Mutating a nanobody against a DUF1425 domain-containing protein

Our target was a DUF1425 domain-containing protein from Acidobacteriota: MQFQKAAALFLLLIALAGCRSRYIATTITNDTASPVSVVQVDYPSASFGTQSLAPGQTFSYRFKIQGSGLVKMTWLTADRKEMHANGPTLSEGQEGQLAIHLRANADPTFAFTSINGR

The starting nanobody, numbered sequentially, was: EVQLVESGGGLVQPGGSLRLSCAASGFTFDDIKNIGWVRRAPGKGEELVARINTYSGRTSYADSVKGRFTISADISKNTAYLQMNSLRVEDTAVYYCAKVILLANIGRVYILYWGQGTLVTVSS

Computed backbone of the complex, before any changes:
Amino acid sequence: MQFQKAAALFLLLIALAGCRSRYIATTITNDTASPVSVVQVDYPSASFGTQSLAPGQTFSYRFKIQGSGLVKMTWLTADRKEMHANGPTLSEGQEGQLAIHLRANADPTFAFTSINGR
Amino acid sequence: EVQLVESGGGLVQPGGSLRLSCAASGFTFDDIKNIGWVRRAPGKGEELVARINTYSGRTSYADSVKGRFTISADISKNTAYLQMNSLRVEDTAVYYCAKVILLANIGRVYILYWGQGTLVTVSS
Repeated sequence: MQFQKAAALFLLLIALAGCRSRYIATTITNDTASPVSVVQVDYPSASFGTQSLAPGQTFSYRFKIQGSGLVKMTWLTADRKEMHANGPTLSEGQEGQLAIHLRANADPTFAFTSINGR
Repeated sequence: EVQLVESGGGLVQPGGSLRLSCAASGFTFDDIKNIGWVRRAPGKGEELVARINTYSGRTSYADSVKGRFTISADISKNTAYLQMNSLRVEDTAVYYCAKVILLANIGRVYILYWGQGTLVTVSS
């Protein structure tokens, strides 16, 4: 972001406003009957998570998208086993919602919905 | 079963260099978020001296070793390394390779697995 003079700077600022940061709104819901812990999501530009996620609980976090790559997830089961899953590949410039559901006896589901121009 | 095996420790004079290796088995680096080196000096607690996220390549270092130590990973060999340069007597410790999880948004580090450790002695 640059600070410049009024009129030509205003046109420059409008052009730079088109370069705004883009975010993915992520939710992680534990649809199992057991708590999970140390839930982490990784993307090339972001690493985030929560210490615990009780049955039925949802954790929400927005991350800035930079670069392209696979969404990766890890968590610990109630008996402290490390689990992992790969989600979708996202690209720089995408924006929207990523809904993750942990499931009993199945891989998590990952659903990405791109922004609809609201 | 997850195993982390360290090697490369030994006796070195101040100012010298050592390279530690950590061979992992029971998991691959493509499903590892973070590998770290933790040291324990006699009579002192544990210090996480270096960490690498094997997916993103991001690293971090303790202030006590920044500029002197470099962590790296070779995904094809499932091995992490710690290059230790300009060693000092206070670097004397048992060095452990560890699989960690970093919840960066809340600033928490979890150590999931430890190796057996390798002794580094810095002495004239």

Every structure and binding outcome here was computed, and none came from an experiment.

With S56->N + I106->L + Y110->F, the binder's affinity was predicted to fall. In CDR3, F110 still lay against target V38 and Q51 but lacked the hydroxyl to hydrogen-bond with Q51. Binder N56 gained a hydrogen bond to the target's Y43 backbone, and L106 moved from target Q51 to T50. No single mutation could be blamed, and the starting design remained the parent, our best so far.

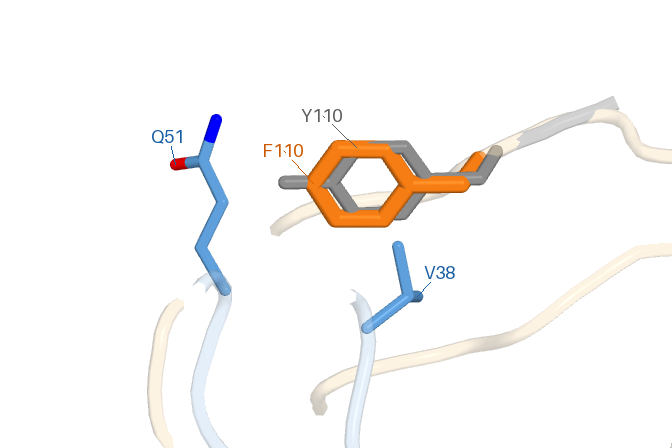
Y110->F beside target V38 and Q51, with the old side chain gray, the new one orange and target residues blue. Here and below, any dashes link polar atoms that lie close in one sampled model; the text follows the consensus of the predictions, so the two can differ.

The mutant with K33->H + K99->I + N105->M fell far short of the parent in predicted binding. It could not be placed reliably on the target. In the parent, K99 formed a salt bridge with target E82, and N105 hydrogen-bonded to the target's G49 backbone, so hydrophobic replacements plausibly removed useful polar anchors.

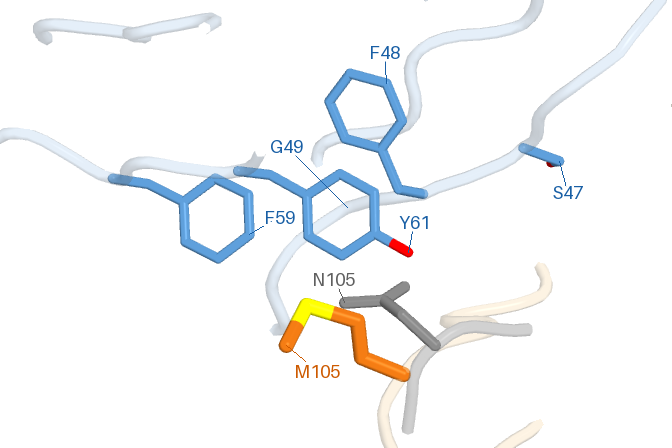
N105->M with target S47, F48, G49, F59 and Y61.

Swapped into the parent, K33->H + R108->T + L112->Y severely impaired modelled binding. No trustworthy pose emerged to explain why. The mutations put at risk R108's hydrogen bond to target Q51 and L112's hydrophobic contact with target L76, though K33->H, shared with the previous mutant, was also a suspect.

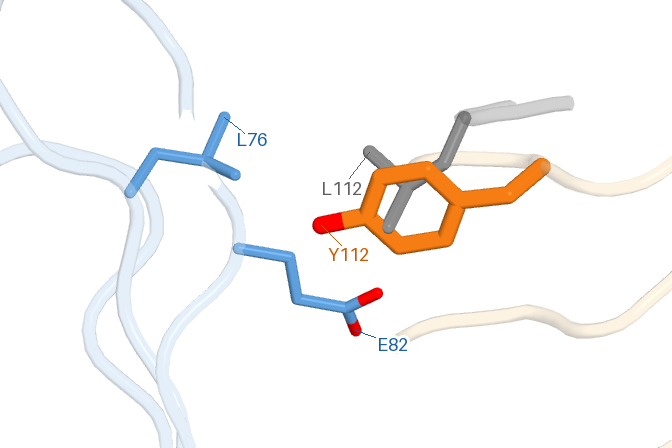
L112->Y with target L76 and E82.

The prediction for K33->Y + L102->Y + N105->S was a loss. Binder Y33 reached target D42, K72 and T74, and position 102 kept its backbone hydrogen bond to target Q40. The shorter S105 still touched target F48 and Y61 but no longer bonded to G49, and binder R108 lost its bond to target Q51.

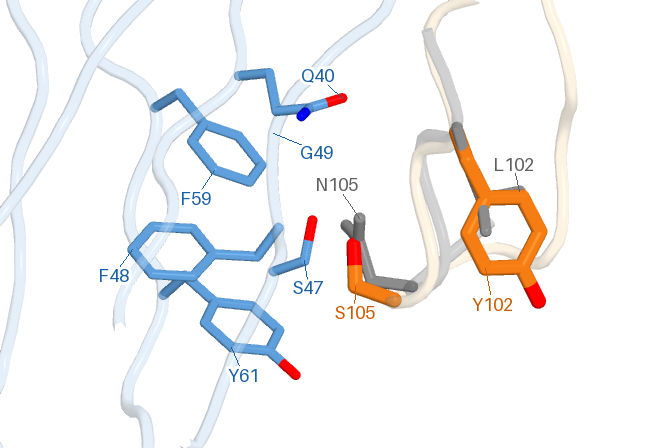
N105->S + L102->Y with target Q40, S47, F48, G49 and Y61.

Introduced alone into the parent, R108->N produced a loss in computed binding. Arginine had rested against target Q51 and hydrogen-bonded to it, whereas asparagine only grazed it. Both can donate hydrogen bonds, so reach was probably what mattered.

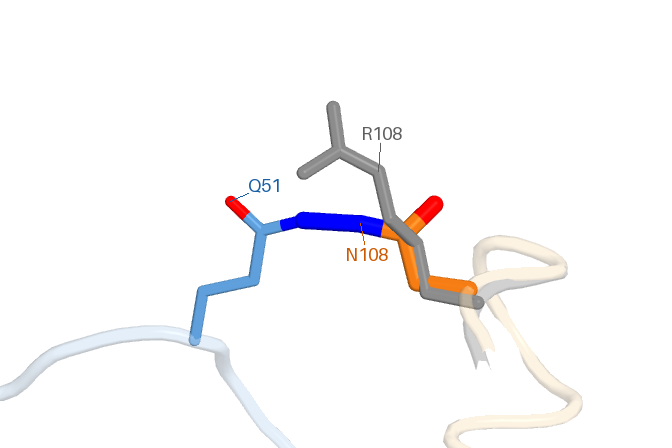
R108->N with target Q51.

With K33->Y + N34->S + L102->Y swapped in, the nanobody ended up a stronger predicted binder, and became the parent. In CDR1, K33 had made no lasting contact, while Y33 settled against target T74. Position 34 stayed off the interface, and Y102 gave up the backbone bond to target Q40, merely brushing Q40 and S47. Both tyrosines had appeared in the weaker N105->S mutant, suggesting that keeping N105, adding S34, or both made the difference.

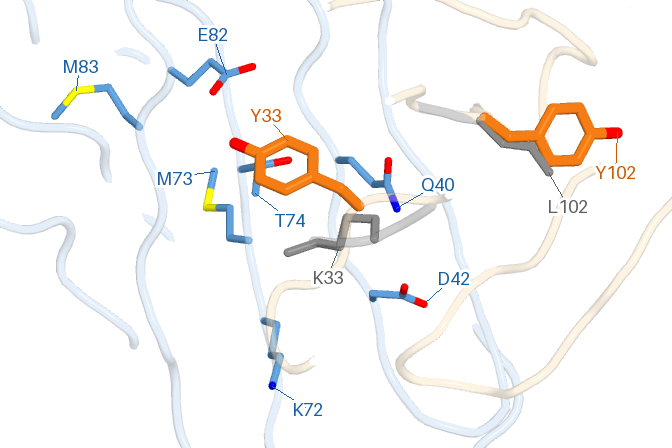
K33->Y + L102->Y with target Q40, D42, K72 and T74.

When this parent carried Y55->F + Y102->D + I106->L, its affinity was expected to drop. In CDR2, Y55 had nestled among target D42, Y43, P44 and K72 and hydrogen-bonded to the L70 backbone. Phenylalanine touched only L70 and K72, hinting that the hydroxyl held the ring in place. Binder D102 made backbone bonds to target Q40 and S47, and L106 met target T50, apparently without compensating.

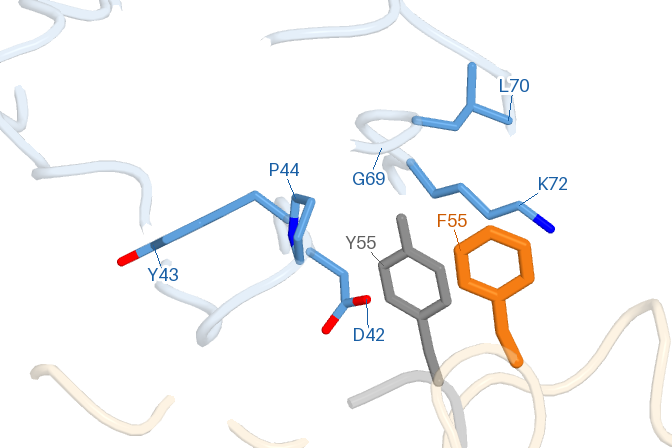
Y55->F with target D42, Y43, P44, L70 and K72.

The binder with L112->K badly underperformed the parent in the predictions. Leucine had only skimmed target L76 and E82, and lysine formed a salt bridge with E82. But the pose shifted: binder Y33 left target T74, and binder N53 and Y55 let go of target D42. Their replacement contacts and the new charge pair seemed a poor exchange.

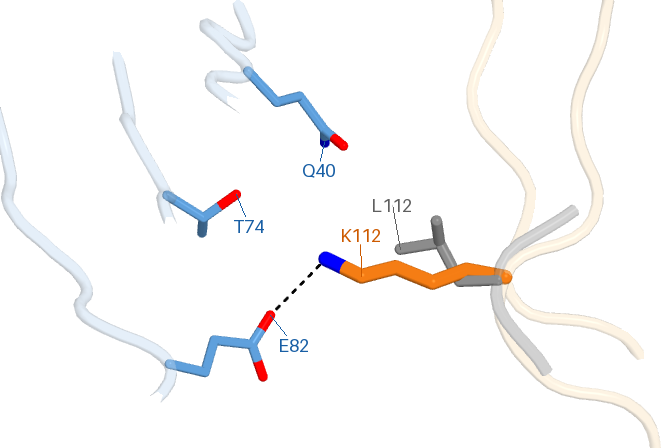
L112->K with target Q40, T74 and E82, the old binder laid onto the new pose.

Placed in the parent, D30->S + Y110->F + Y113->R boosted predicted binding, and all were carried forward. Binder R113 formed a salt bridge with target E82, where tyrosine had made no stable contact. S30 kept the backbone bond to target K72, and F110 stayed against target V38 and Q51. In this parent Y110 already lacked its bond to Q51, so the hydroxyl may have been dispensable. The salt bridge was a plausible source of the gain, but was not tested alone.

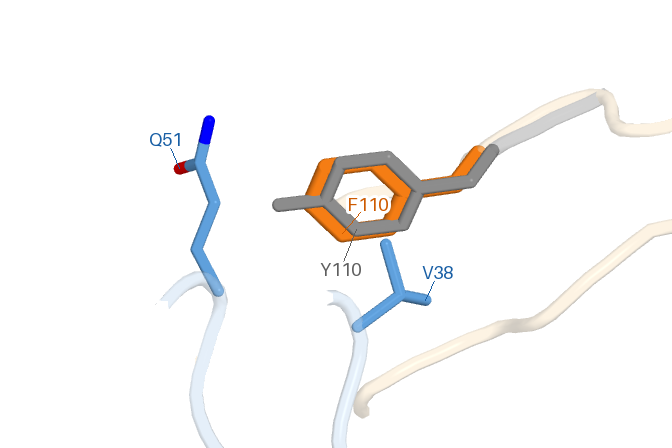
Y110->F with target V38 and Q51.

The computed verdict on I106->L was essentially no change, so the parent stayed. Isoleucine had lightly touched target G49 and Q51, while leucine leaned on T50, and binder D31 lost contact with target H84. This suggested that the earlier losses involving I106->L owed more to its companion mutations.

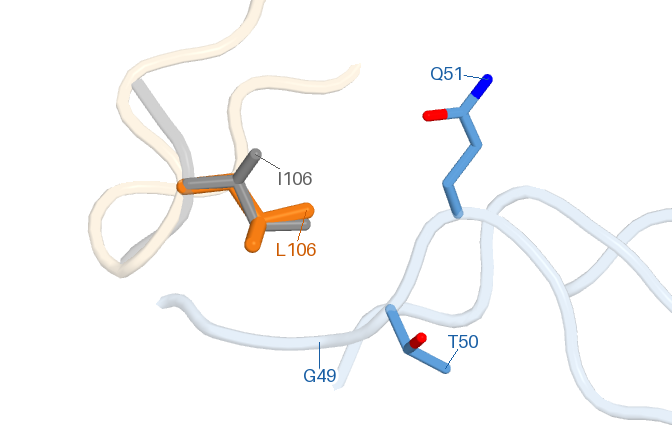
I106->L with target G49, T50 and Q51.

Introduced into the parent, D31->E + Y55->P + R58->Q produced a large loss in predicted binding. There was no dependable pose to inspect. Proline could supply neither Y55's aromatic surface nor its hydroxyl, but D31's contact with target H84 and R58's hydrogen bond to the target's P44 backbone were also at stake.

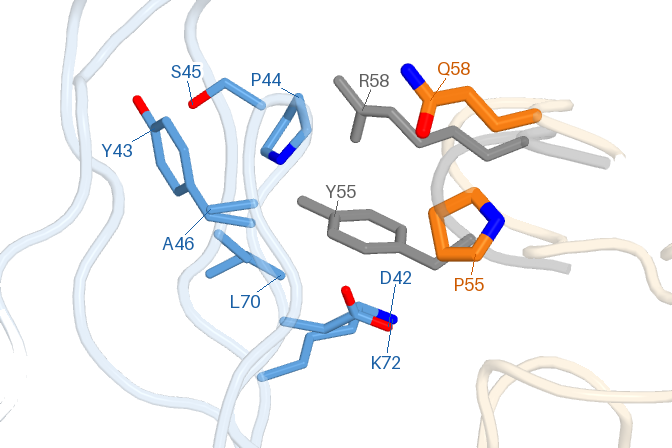
Y55->P + R58->Q, laid onto the earlier design's pose, with target D42, Y43, P44, L70 and K72.

Swapping in I106->N left a far weaker predicted binder. Asparagine only brushed target G49, and binder D31 again parted from target H84, as it had harmlessly with leucine. These small contact changes did not explain so large a loss, though the comparison suggested that position 106 preferred a hydrophobic side chain.

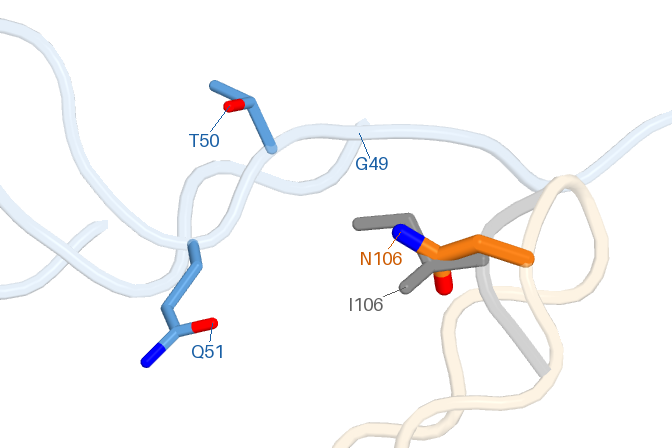
I106->N with target G49, T50 and Q51.

Once the binder carried D31->Y + R108->Q + R113->Y, its modelled affinity fell. Y31 traded target H84 for a glancing touch on K72, Q108 lost the hydrogen bond to target Q51, and Y113 lost the salt bridge to target E82. That fitted a useful role for the arginines without separating their effects.

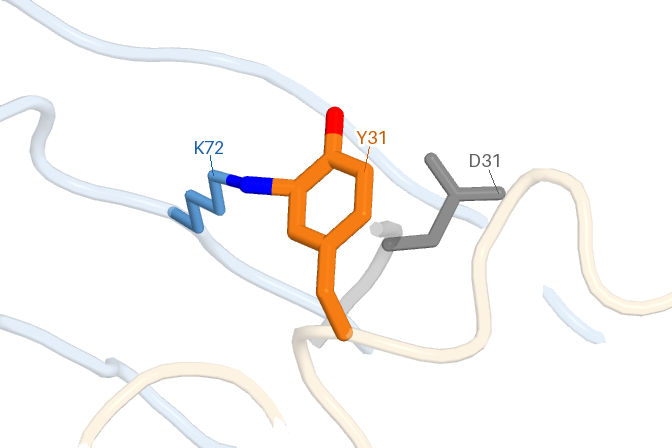
D31->Y with target K72, the old binder laid onto the new pose.

The mutant with I32->P was predicted to outbind the parent, and replaced it. Isoleucine had made no persistent contact, whereas proline sat against target D42, K72 and T74, and its backbone hydrogen-bonded to target Q40. Here the credit belonged to one mutation, whose rigid ring perhaps held CDR1 in a shape that suited these strands.

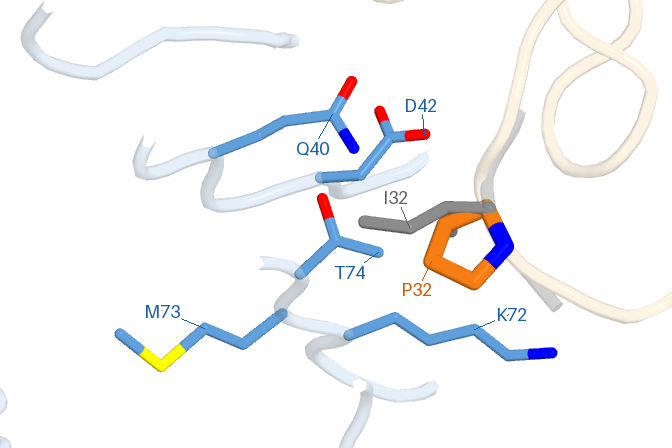
I32->P with target Q40, D42, K72, M73 and T74.

Swapped into that parent, P32->R + Y102->N + F110->S sharply impaired computed binding. R32 hydrogen-bonded to target H84, but lost most of proline's contacts and brought a positive charge near target K72, a likely repulsion. N102 and binder A104 lost their backbone bonds to target S47. S110 gained a hydrogen bond to target Q51, while binder R108 lost its own.

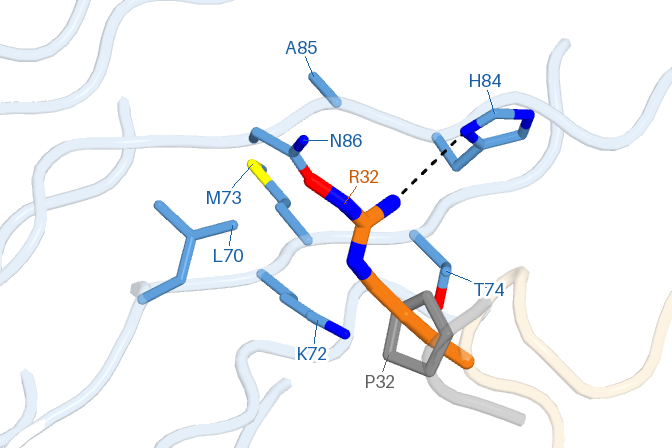
P32->R with target L70, K72, T74 and H84.

The prediction for K99->V was a loss. Lysine had paired with target E82, while the short, uncharged valine made no sustained contact. With nothing else mutated, this was good evidence that the salt bridge contributed.

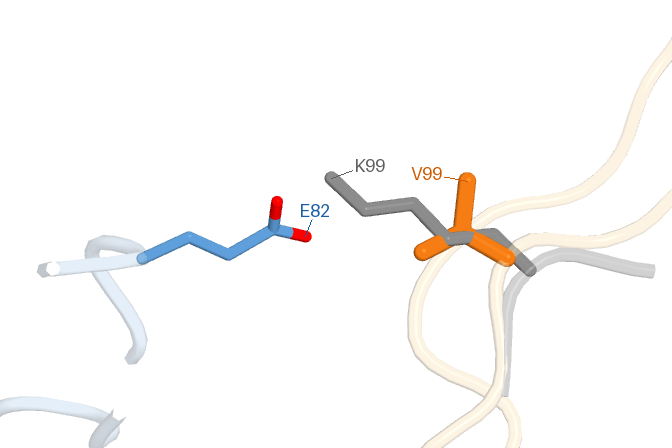
K99->V with target E82.

The best design overall, predicted to bind far better than the start, carried D30->S + I32->P + K33->Y + N34->S + L102->Y + Y110->F + Y113->R: EVQLVESGGGLVQPGGSLRLSCAASGFTFSDPYSIGWVRRAPGKGEELVARINTYSGRTSYADSVKGRFTISADISKNTAYLQMNSLRVEDTAVYYCAKVIYLANIGRVFILRWGQGTLVTVSS

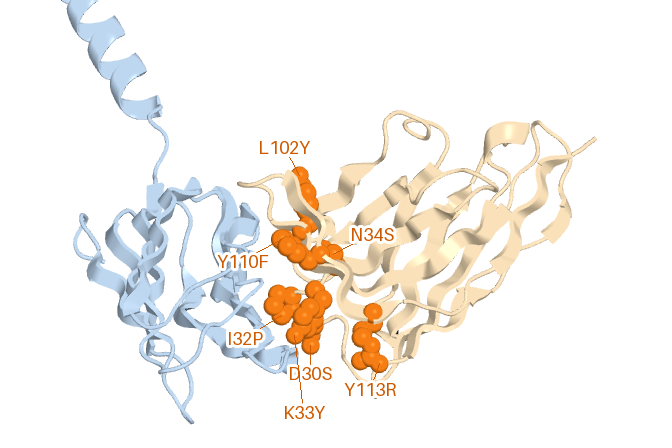
The final complex, with the target pale blue, the binder pale orange and the mutated side chains as orange spheres.

So what did this target want? In CDR1 and CDR2, the predictions favored rings against the target surface around D42, K72 and T74: proline at 32 and, on evidence from combined mutations, tyrosines at 33 and 55. In CDR3 they favored backbone bonds from 102 and 104 to target S47, asparagine at 105 for the target's G49 backbone, and isoleucine or leucine at 106. Hydrophobic I101, L103 and F110 covered the target patch formed by V38, Q40 and G49 to Q51. Long, basic side chains suited 108, reaching target Q51, and 99, reaching target E82. Arginine at 113 may have helped, although its salt bridge was not among the final contacts.

The predictions went against shortening 99 or 108, putting asparagine at 106, or replacing leucine with lysine at 112. Less directly, they discouraged removing Y55's hydroxyl or setting a positive charge beside target K72. Even a new salt bridge could accompany a large predicted loss when the rest of the interface moved.